# Swaps in a minibinder against glutathione peroxidase

Target, glutathione peroxidase: MTNIYDIEIQKQDGSLQKMSNYKGKILLIVNTATGCGFTPQYQELQELYERYQEEGFDILDFPCNQFGQQTPGDAAEINNFCSLNYGTTFPRFAKIDVNGPHTAPLFDWLKKEKGGLLGEKIKWNFTKFLVSRDGTVIKRFSPQTSPKKIEELVQKL

Starting binder: RNYRLETAPASGGEDDEIVVAMSNAKTDDDILMVFLNEDGTFSVNYAAEKRPVKATKAEADRIIAEMAEKHQ

Computed backbone of the complex, before any changes:
Amino acid sequence: MTNIYDIEIQKQDGSLQKMSNYKGKILLIVNTATGCGFTPQYQELQELYERYQEEGFDILDFPCNQFGQQTPGDAAEINNFCSLNYGTTFPRFAKIDVNGPHTAPLFDWLKKEKGGLLGEKIKWNFTKFLVSRDGTVIKRFSPQTSPKKIEELVQKL
Amino acid sequence: RNYRLETAPASGGEDDEIVVAMSNAKTDDDILMVFLNEDGTFSVNYAAEKRPVKATKAEADRIIAEMAEKHQ
Repeated sequence: MTNIYDIEIQKQDGSLQKMSNYKGKILLIVNTATGCGFTPQYQELQELYERYQEEGFDILDFPCNQFGQQTPGDAAEINNFCSLNYGTTFPRFAKIDVNGPHTAPLFDWLKKEKGGLLGEKIKWNFTKFLVSRDGTVIKRFSPQTSPKKIEELVQKL
Repeated sequence: RNYRLETAPASGGEDDEIVVAMSNAKTDDDILMVFLNEDGTFSVNYAAEKRPVKATKAEADRIIAEMAEKHQ
């Protein structure tokens, strides 16, 4: 089985980065959207990031347009939206697919490690995966779960 | 039938709150999802709409039945 740290992810400039860059950190990995009813969660995500980033916590933002086509535009448009409306400073990566034949390898792996109540497929925007400092997927959260509710688990890791 | 319906009991932990998913059986396109809220109400998200709509259990069940009939 692939270790999370051997997986490559695509940065917005098209270059590849290994997840081993985040070795030793607690990670919250999120498929996101700019035009979704859950998009205001960006504010709570930023607050969580600011509170714990100095303690080895990162949020990895993966824009995805597969759910209702709610993430239009290129990387610059997405970055401008998130910066202007929510002031986000956590890492954001290239827009990806999370389901289907072109699923990003990271999300293929995450889905296998933690499924939801209705199976492994990502069901909507703002599905979240919490990853421990050793690369173990601790928990998968539905879009309804606010970042503030996740903080309790981050404090214990 | 032209839809797939997936259901789960609303007795799970905090890992995933989606309790109903309906999709087109041929294309796998999403039709609707139902979330269980902490207060015991439900939120219904139609794939054609961008925002969830709050509903009671009875309202959610009626919506599911209507969409199932529409996609027979």

All structures and outcomes here came from prediction, not from measurement.

## D15P

The first swap was D to P at position 15, and in the prediction this mutant looked like a large improvement. Neither residue kept a steady contact with the target, but the binder's neighboring D16 gained a hydrogen bond to target Q144. Proline restricts the backbone, so it may have held this loop in a shape that presented D16. The mutant became the working design.

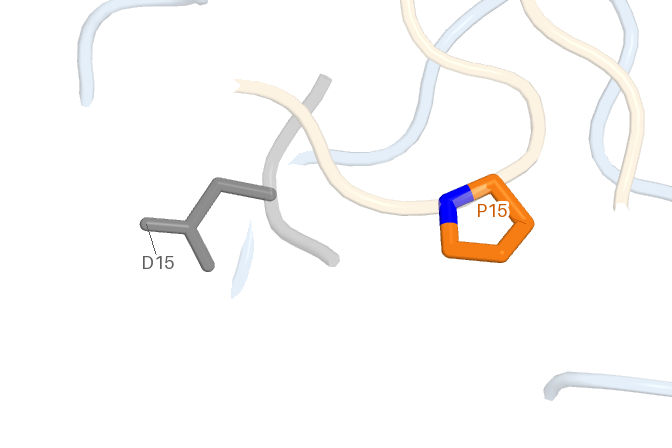
D15P, with the old binder laid onto the new pose, the old side chain gray and the new one orange; target residues, blue in close-ups, are too distant to appear. Only one of the repeated predictions is pictured each time, with dashes for its possible hydrogen bonds; the text counts only contacts that most of the models share.

## A8L and M33Y

With A to L at position 8 and M to Y at position 33 installed, the binder was predicted to be far inferior. Its A8, on strand 1, had rested against target L117, and its M33, on strand 3, against target W124. The mutant could not be placed with confidence. Either larger side chain might have crowded the interface, and neither was kept.

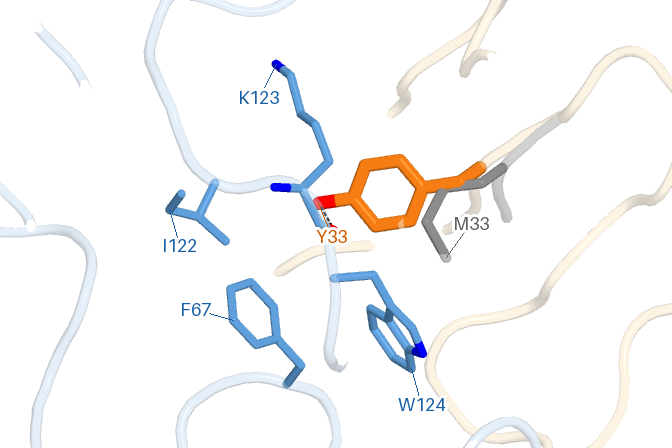
M33Y beside target F67, I122, K123 and W124.

## E14K

When E to K at position 14 was made, predicted binding was poorer. The loop glutamate had formed a salt bridge with target K139, whereas lysine found no lasting partner. Reversing the charge probably removed a useful attraction, and E14 stayed.

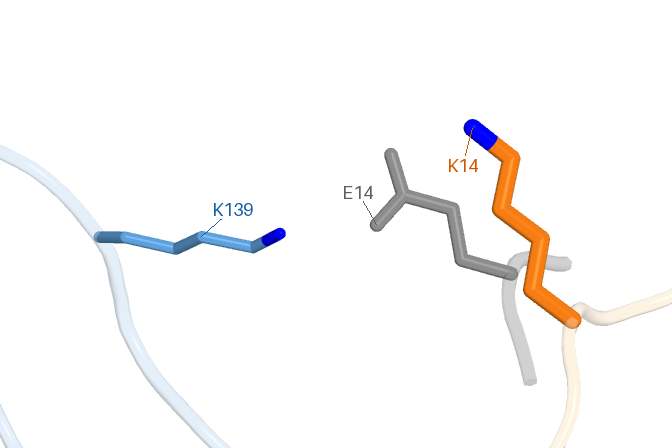
E14K beside target K139.

## M33L and P52M

The mutant combining M to L at position 33 with P to M at position 52 was expected to bind more avidly than the working design. Leucine lay against target W124, as methionine had. On binder strand 5, P52 had lacked a steady contact in the working design, but M52 reached target F38, and binder K50 settled against target Q70. A flexible nonpolar chain suits an aromatic ring, although this mutant alone could not divide the credit. Both swaps were carried forward.

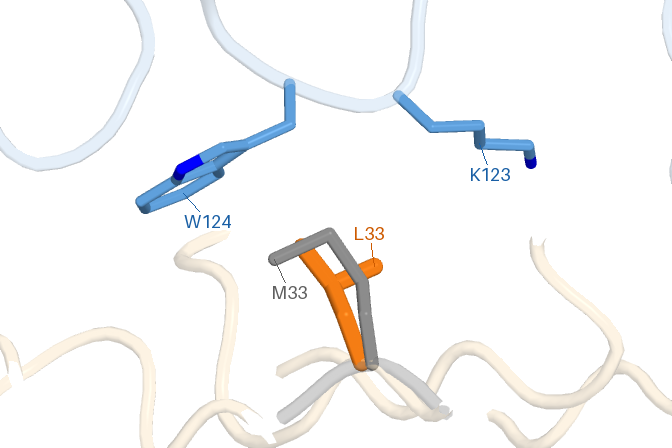
M33L beside target K123 and W124.

## D16P and M52N

Together, D to P at position 16 and M to N at position 52 were predicted to strongly disfavor complex formation. Binder D16 had hydrogen-bonded to target S142 through its backbone and also to target Q144, while touching target T145 and pairing with target K149. Proline has neither a backbone NH nor a charge, and asparagine is a short, polar partner for target F38. Either loss could have mattered, but no reliable complex emerged to show which. Both swaps were dropped.

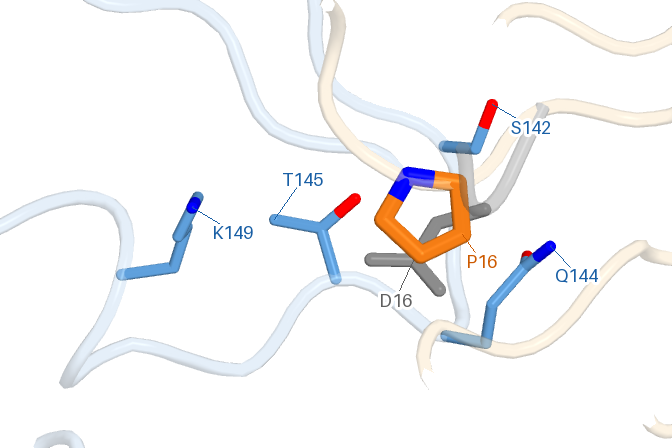
D16P beside target S142, Q144, T145 and K149.

## A21L

A to L at position 21 looked like a large step backward in the prediction. The alanine, on strand 2, had only grazed target L118, and the mutant's placement was uncertain. There may have been no room for leucine, either at the interface or within the binder's fold. Alanine stayed.

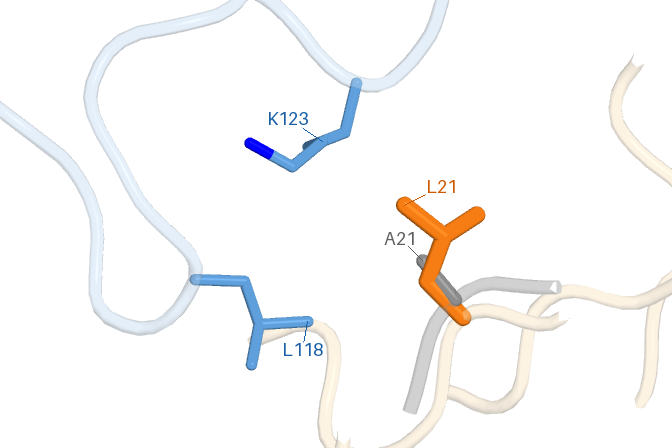
A21L beside target L118 and K123.

## D30T

With D to T at position 30 installed, the binder was predicted to be superior. Both loop residues lay against target W124, but threonine offers a methyl group and no charge, which plausibly suited the indole ring better. Binder D28 also gained a salt bridge to target K121, while binder E17 and I18 lost their packing against target L117 and P143, respectively. T30 joined the working design.

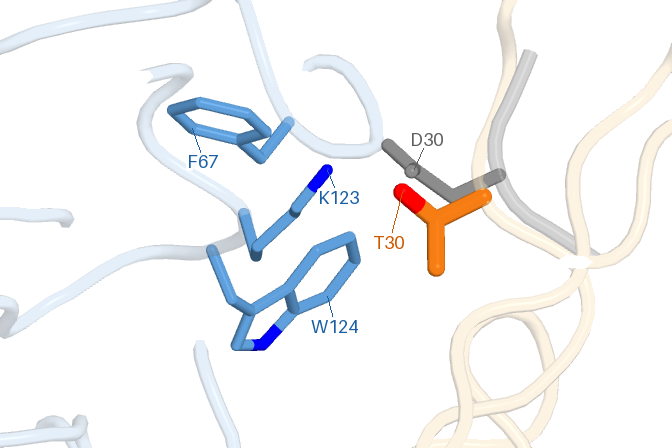
D30T beside target F67, K123 and W124.

## K50D

When K to D at position 50 was made, predicted binding was comparable. The strand 5 lysine had hydrogen-bonded to the backbone of target G35 and leaned on target Q70. Aspartate instead touched target C36 and hydrogen-bonded to the backbone of target G37. One set of contacts seemed to offset the other, and K50 was retained.

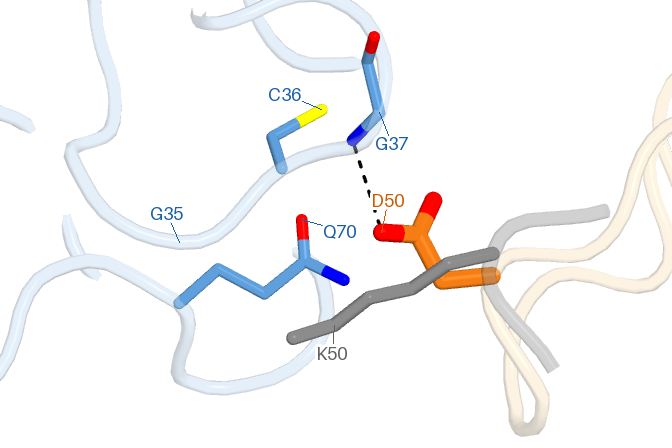
K50D beside target G35, C36, G37 and Q70.

## F35A

The mutant with F to A at position 35 was expected to bind far less avidly than the working design. From strand 3, the phenyl ring had spanned target F38, P143 and Q144, while alanine reached only the last. Binder D16 also lost its hold on target Q144 and T145. New contacts from binder I18 and L33 did not compensate, suggesting that the ring both filled a nonpolar space and supported nearby contacts. F35 stayed.

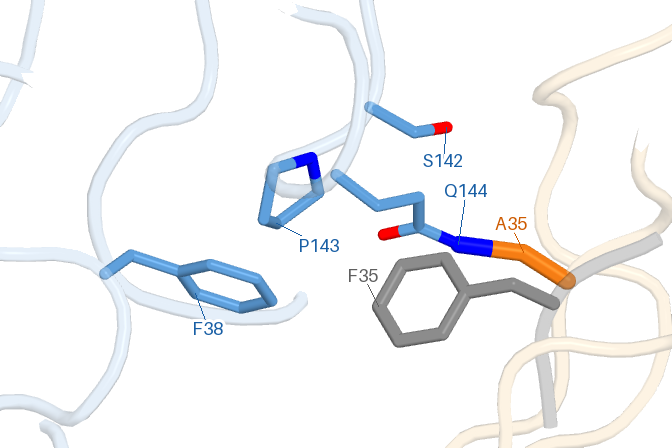
F35A beside target F38, S142, P143 and Q144.

## D16T

D to T at position 16 was predicted to disfavor complex formation. Threonine preserved the backbone bond to target S142 and the packing against target Q144 and T145, even adding a hydrogen bond to the latter. However, it gave up the hydrogen bond to target Q144 and the salt bridge to target K149, which paired with binder E38 instead. The carboxylate seemed worth more than these replacements, and D16 stayed.

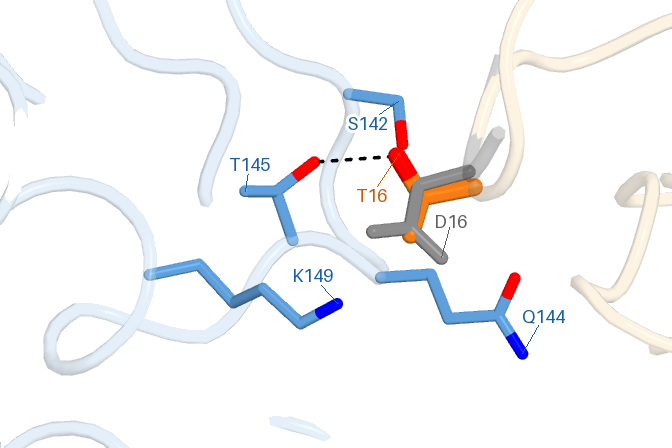
D16T beside target S142, Q144, T145 and K149.

## T7I

T to I at position 7 looked like a wash in the prediction. Both residues, on strand 1, merely brushed target L118, so the more nonpolar chain probably had little to bury. Binder E17 regained contact with target L117 to no evident benefit, and the swap was not kept.

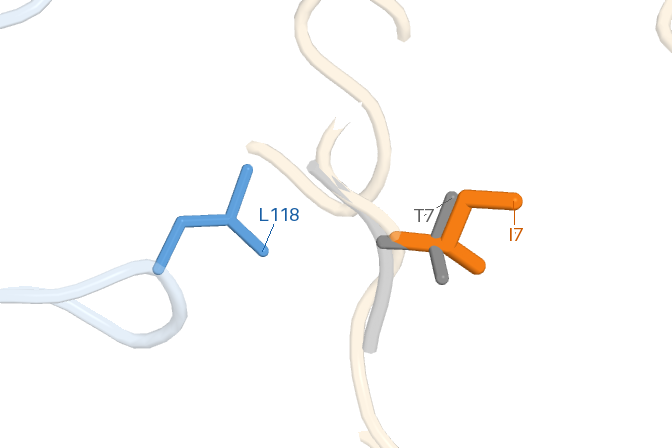
T7I beside target L118.

## D16G

With D to G at position 16 installed, the binder was predicted to be inferior. Glycine retained only the backbone bond to target S142. Binder E17, I18 and E38 picked up target L117, P143 and K149, respectively, without making up the loss. As with threonine, the result pointed to the value of the aspartate side chain, which was retained.

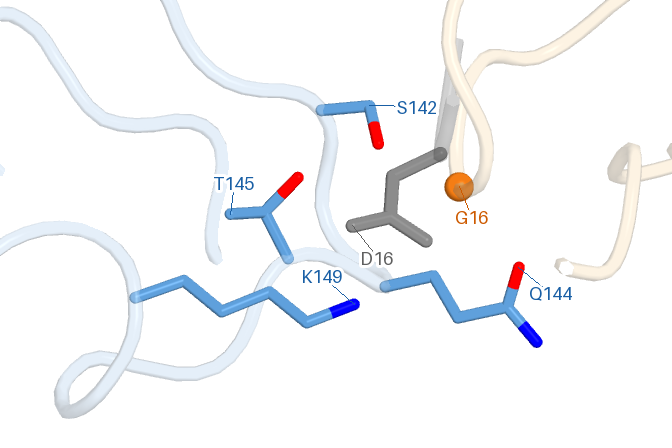
D16G beside target S142, Q144, T145 and K149.

## L33M

When L to M at position 33 restored the starting residue, predicted binding was comparable. Either side chain covered target W124. Binder I18 gained contact with target L118, while binder K50 left target Q70. This near tie suggested that the earlier paired gain owed more to M52 than to L33. The working design kept leucine.

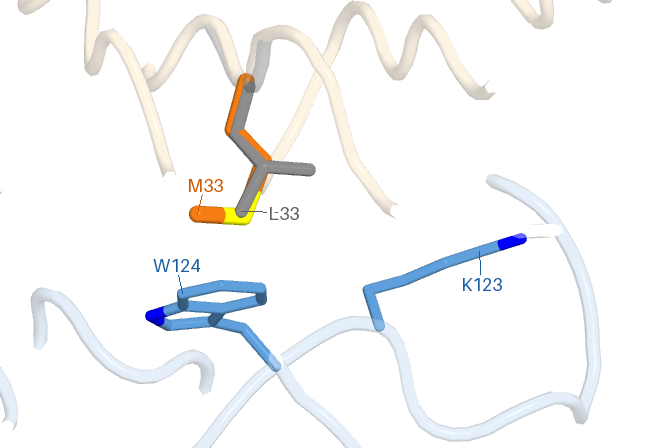
L33M beside target K123 and W124.

## A8W and N37L

The mutant with A to W at position 8 and N to L at position 37 was expected to bind less avidly. Tryptophan still met target L117, but leucine, on strand 3, could only rest against target Q144, where asparagine had made a hydrogen bond. Binder D16 and S43 also lost their bonds to that glutamine, and binder E14 lost its salt bridge to target K139. These polar losses may explain the decline, though neither swap was tested alone. Both were dropped.

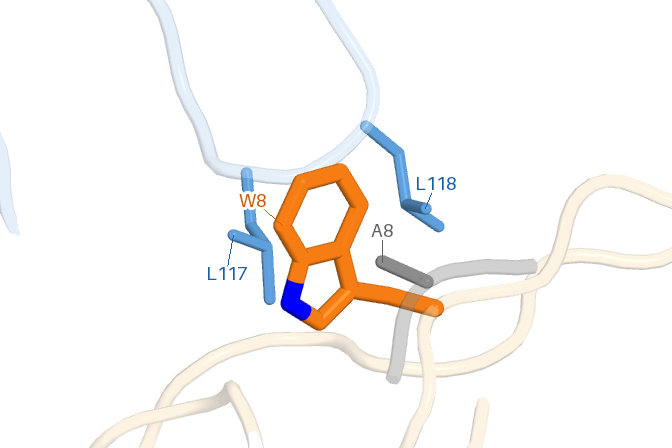
A8W beside target L117 and L118.

## E17N

E to N at position 17 was predicted to strongly disfavor complex formation. Glutamate had only skimmed target L117 and S142, whereas asparagine hydrogen-bonded to target S142 and Q144. The binder's loop apparently rearranged at a cost: its E14 and P15 found new packing, but E14 lost its salt bridge to target K139, and its D16 lost the hydrogen bonds to target S142 and Q144. Asparagine may have competed with its neighbor for the same partners. E17 stayed.

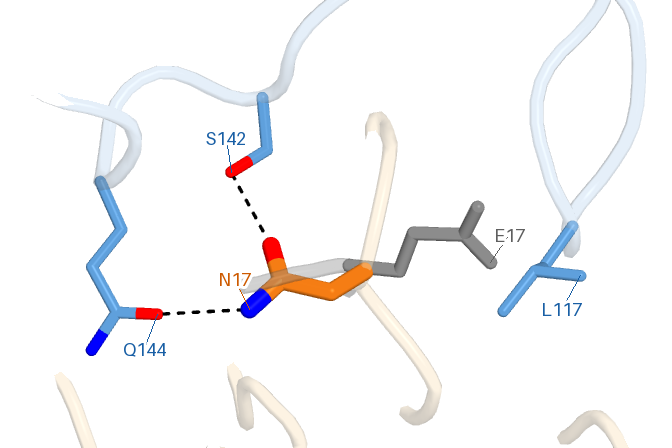
E17N beside target L117, S142 and Q144.

## P9M

P to M at position 9 looked like neither gain nor loss in the prediction. Neither loop residue engaged the target steadily, which probably explained the indifference, although binder E17 again met target L117. Proline was retained.

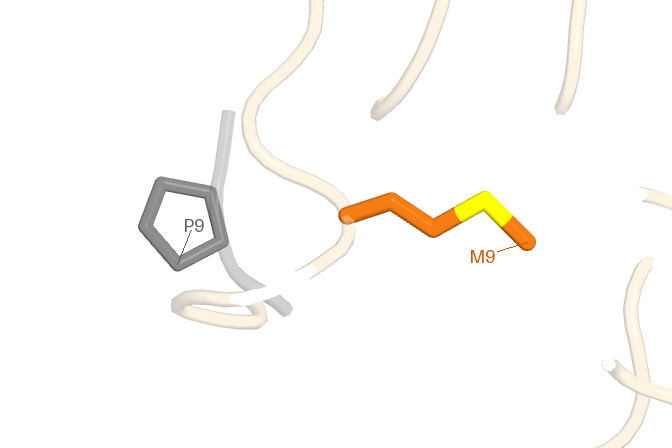
P9M, with no target residue near enough to be drawn.

## L33A

With L to A at position 33 installed, the binder was predicted to be far inferior. Alanine fell short of target W124, which both leucine and methionine had reached. New contacts from binder I18, T30 and A47 did not rescue the mutant. The position appeared to need a sizable nonpolar chain, and L33 stayed.

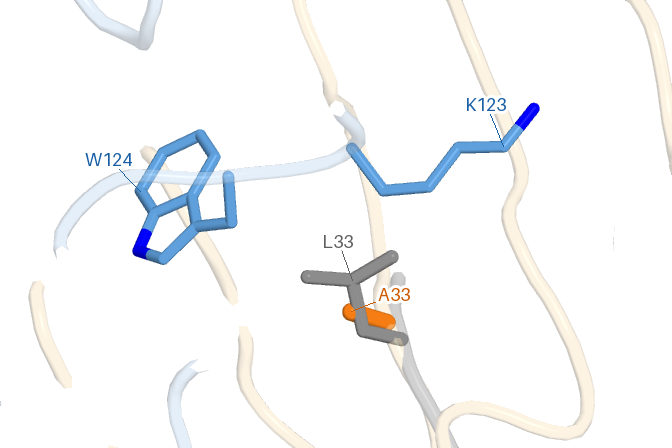
L33A beside target K123 and W124.

## I18R and A47G

When I to R at position 18 and A to G at position 47 were made, predicted binding was much poorer. These binder loop residues had lain against target K123 and W124, respectively. Arginine might have been repelled by the lysine, while glycine removed a methyl group and could have loosened its loop. Without a trustworthy model of the complex, the cause remained open. Neither swap was kept.

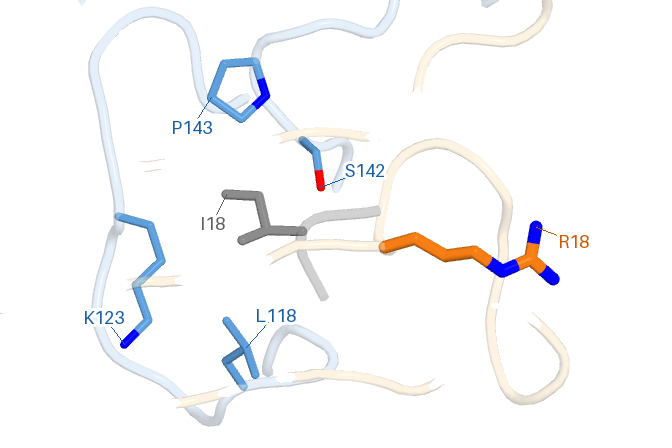
I18R beside target L118, K123, S142 and P143.

## K50Y and M52N

The mutant with K to Y at position 50 and M to N at position 52 was expected to bind far less avidly. Both strand 5 positions disengaged, giving up target G35, Q70 and F38, and binder S43 lost its bond to target Q144. Gains elsewhere did not compensate. N52 had now appeared in two much poorer mutants, which cast suspicion on it without isolating it. Both swaps were dropped.

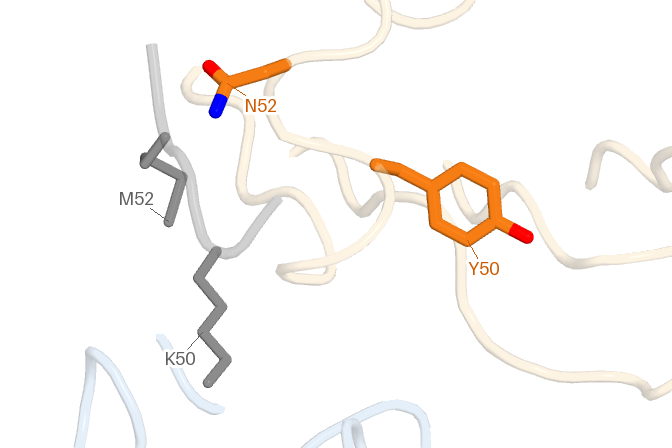
K50Y and M52N, with the old binder laid onto the new pose and no target residue near enough to be drawn.

## D15P, D30T, M33L and P52M together

The best design overall carried these four swaps. It ranked far above the start, and its interface was predicted with confidence.

Final binder: RNYRLETAPASGGEPDEIVVAMSNAKTDDTILLVFLNEDGTFSVNYAAEKRMVKATKAEADRIIAEMAEKHQ

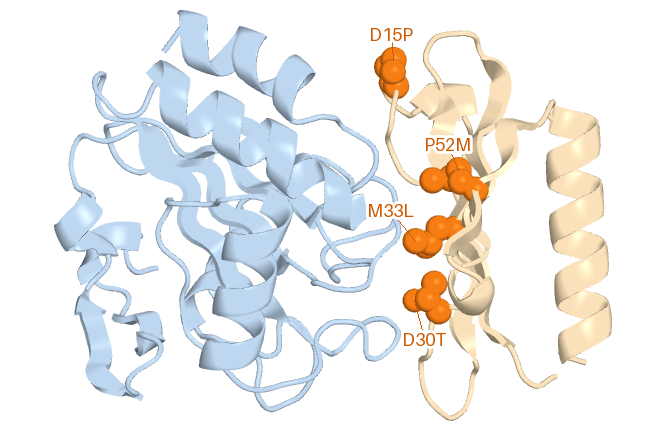
The final complex, with the target pale blue, the binder pale orange and side chains that differ from the start as orange spheres.

The predictions favored nonpolar cover for the target's aromatic residues. Target F38 was met by the binder's F35 ring, which also reached target P143 and Q144, and by binder M52. Target W124 was best served by leucine or methionine at binder position 33 and by threonine rather than aspartate at 30, with binder A47 alongside.

They also favored acidic side chains facing the target's lysines: binder E14 at target K139, and binder D16 at target K149, with proline at 15 between them. Binder D16, N37 and S43 all hydrogen-bonded to target Q144. Binder positions 7 and 9 tolerated the swaps tried, and 50 accepted aspartate.

The predictions argued against alanine at binder position 33 or 35, leucine at 21, lysine at 14, removal of the carboxylate at 16, and asparagine at 17, where new hydrogen bonds came at the expense of existing ones.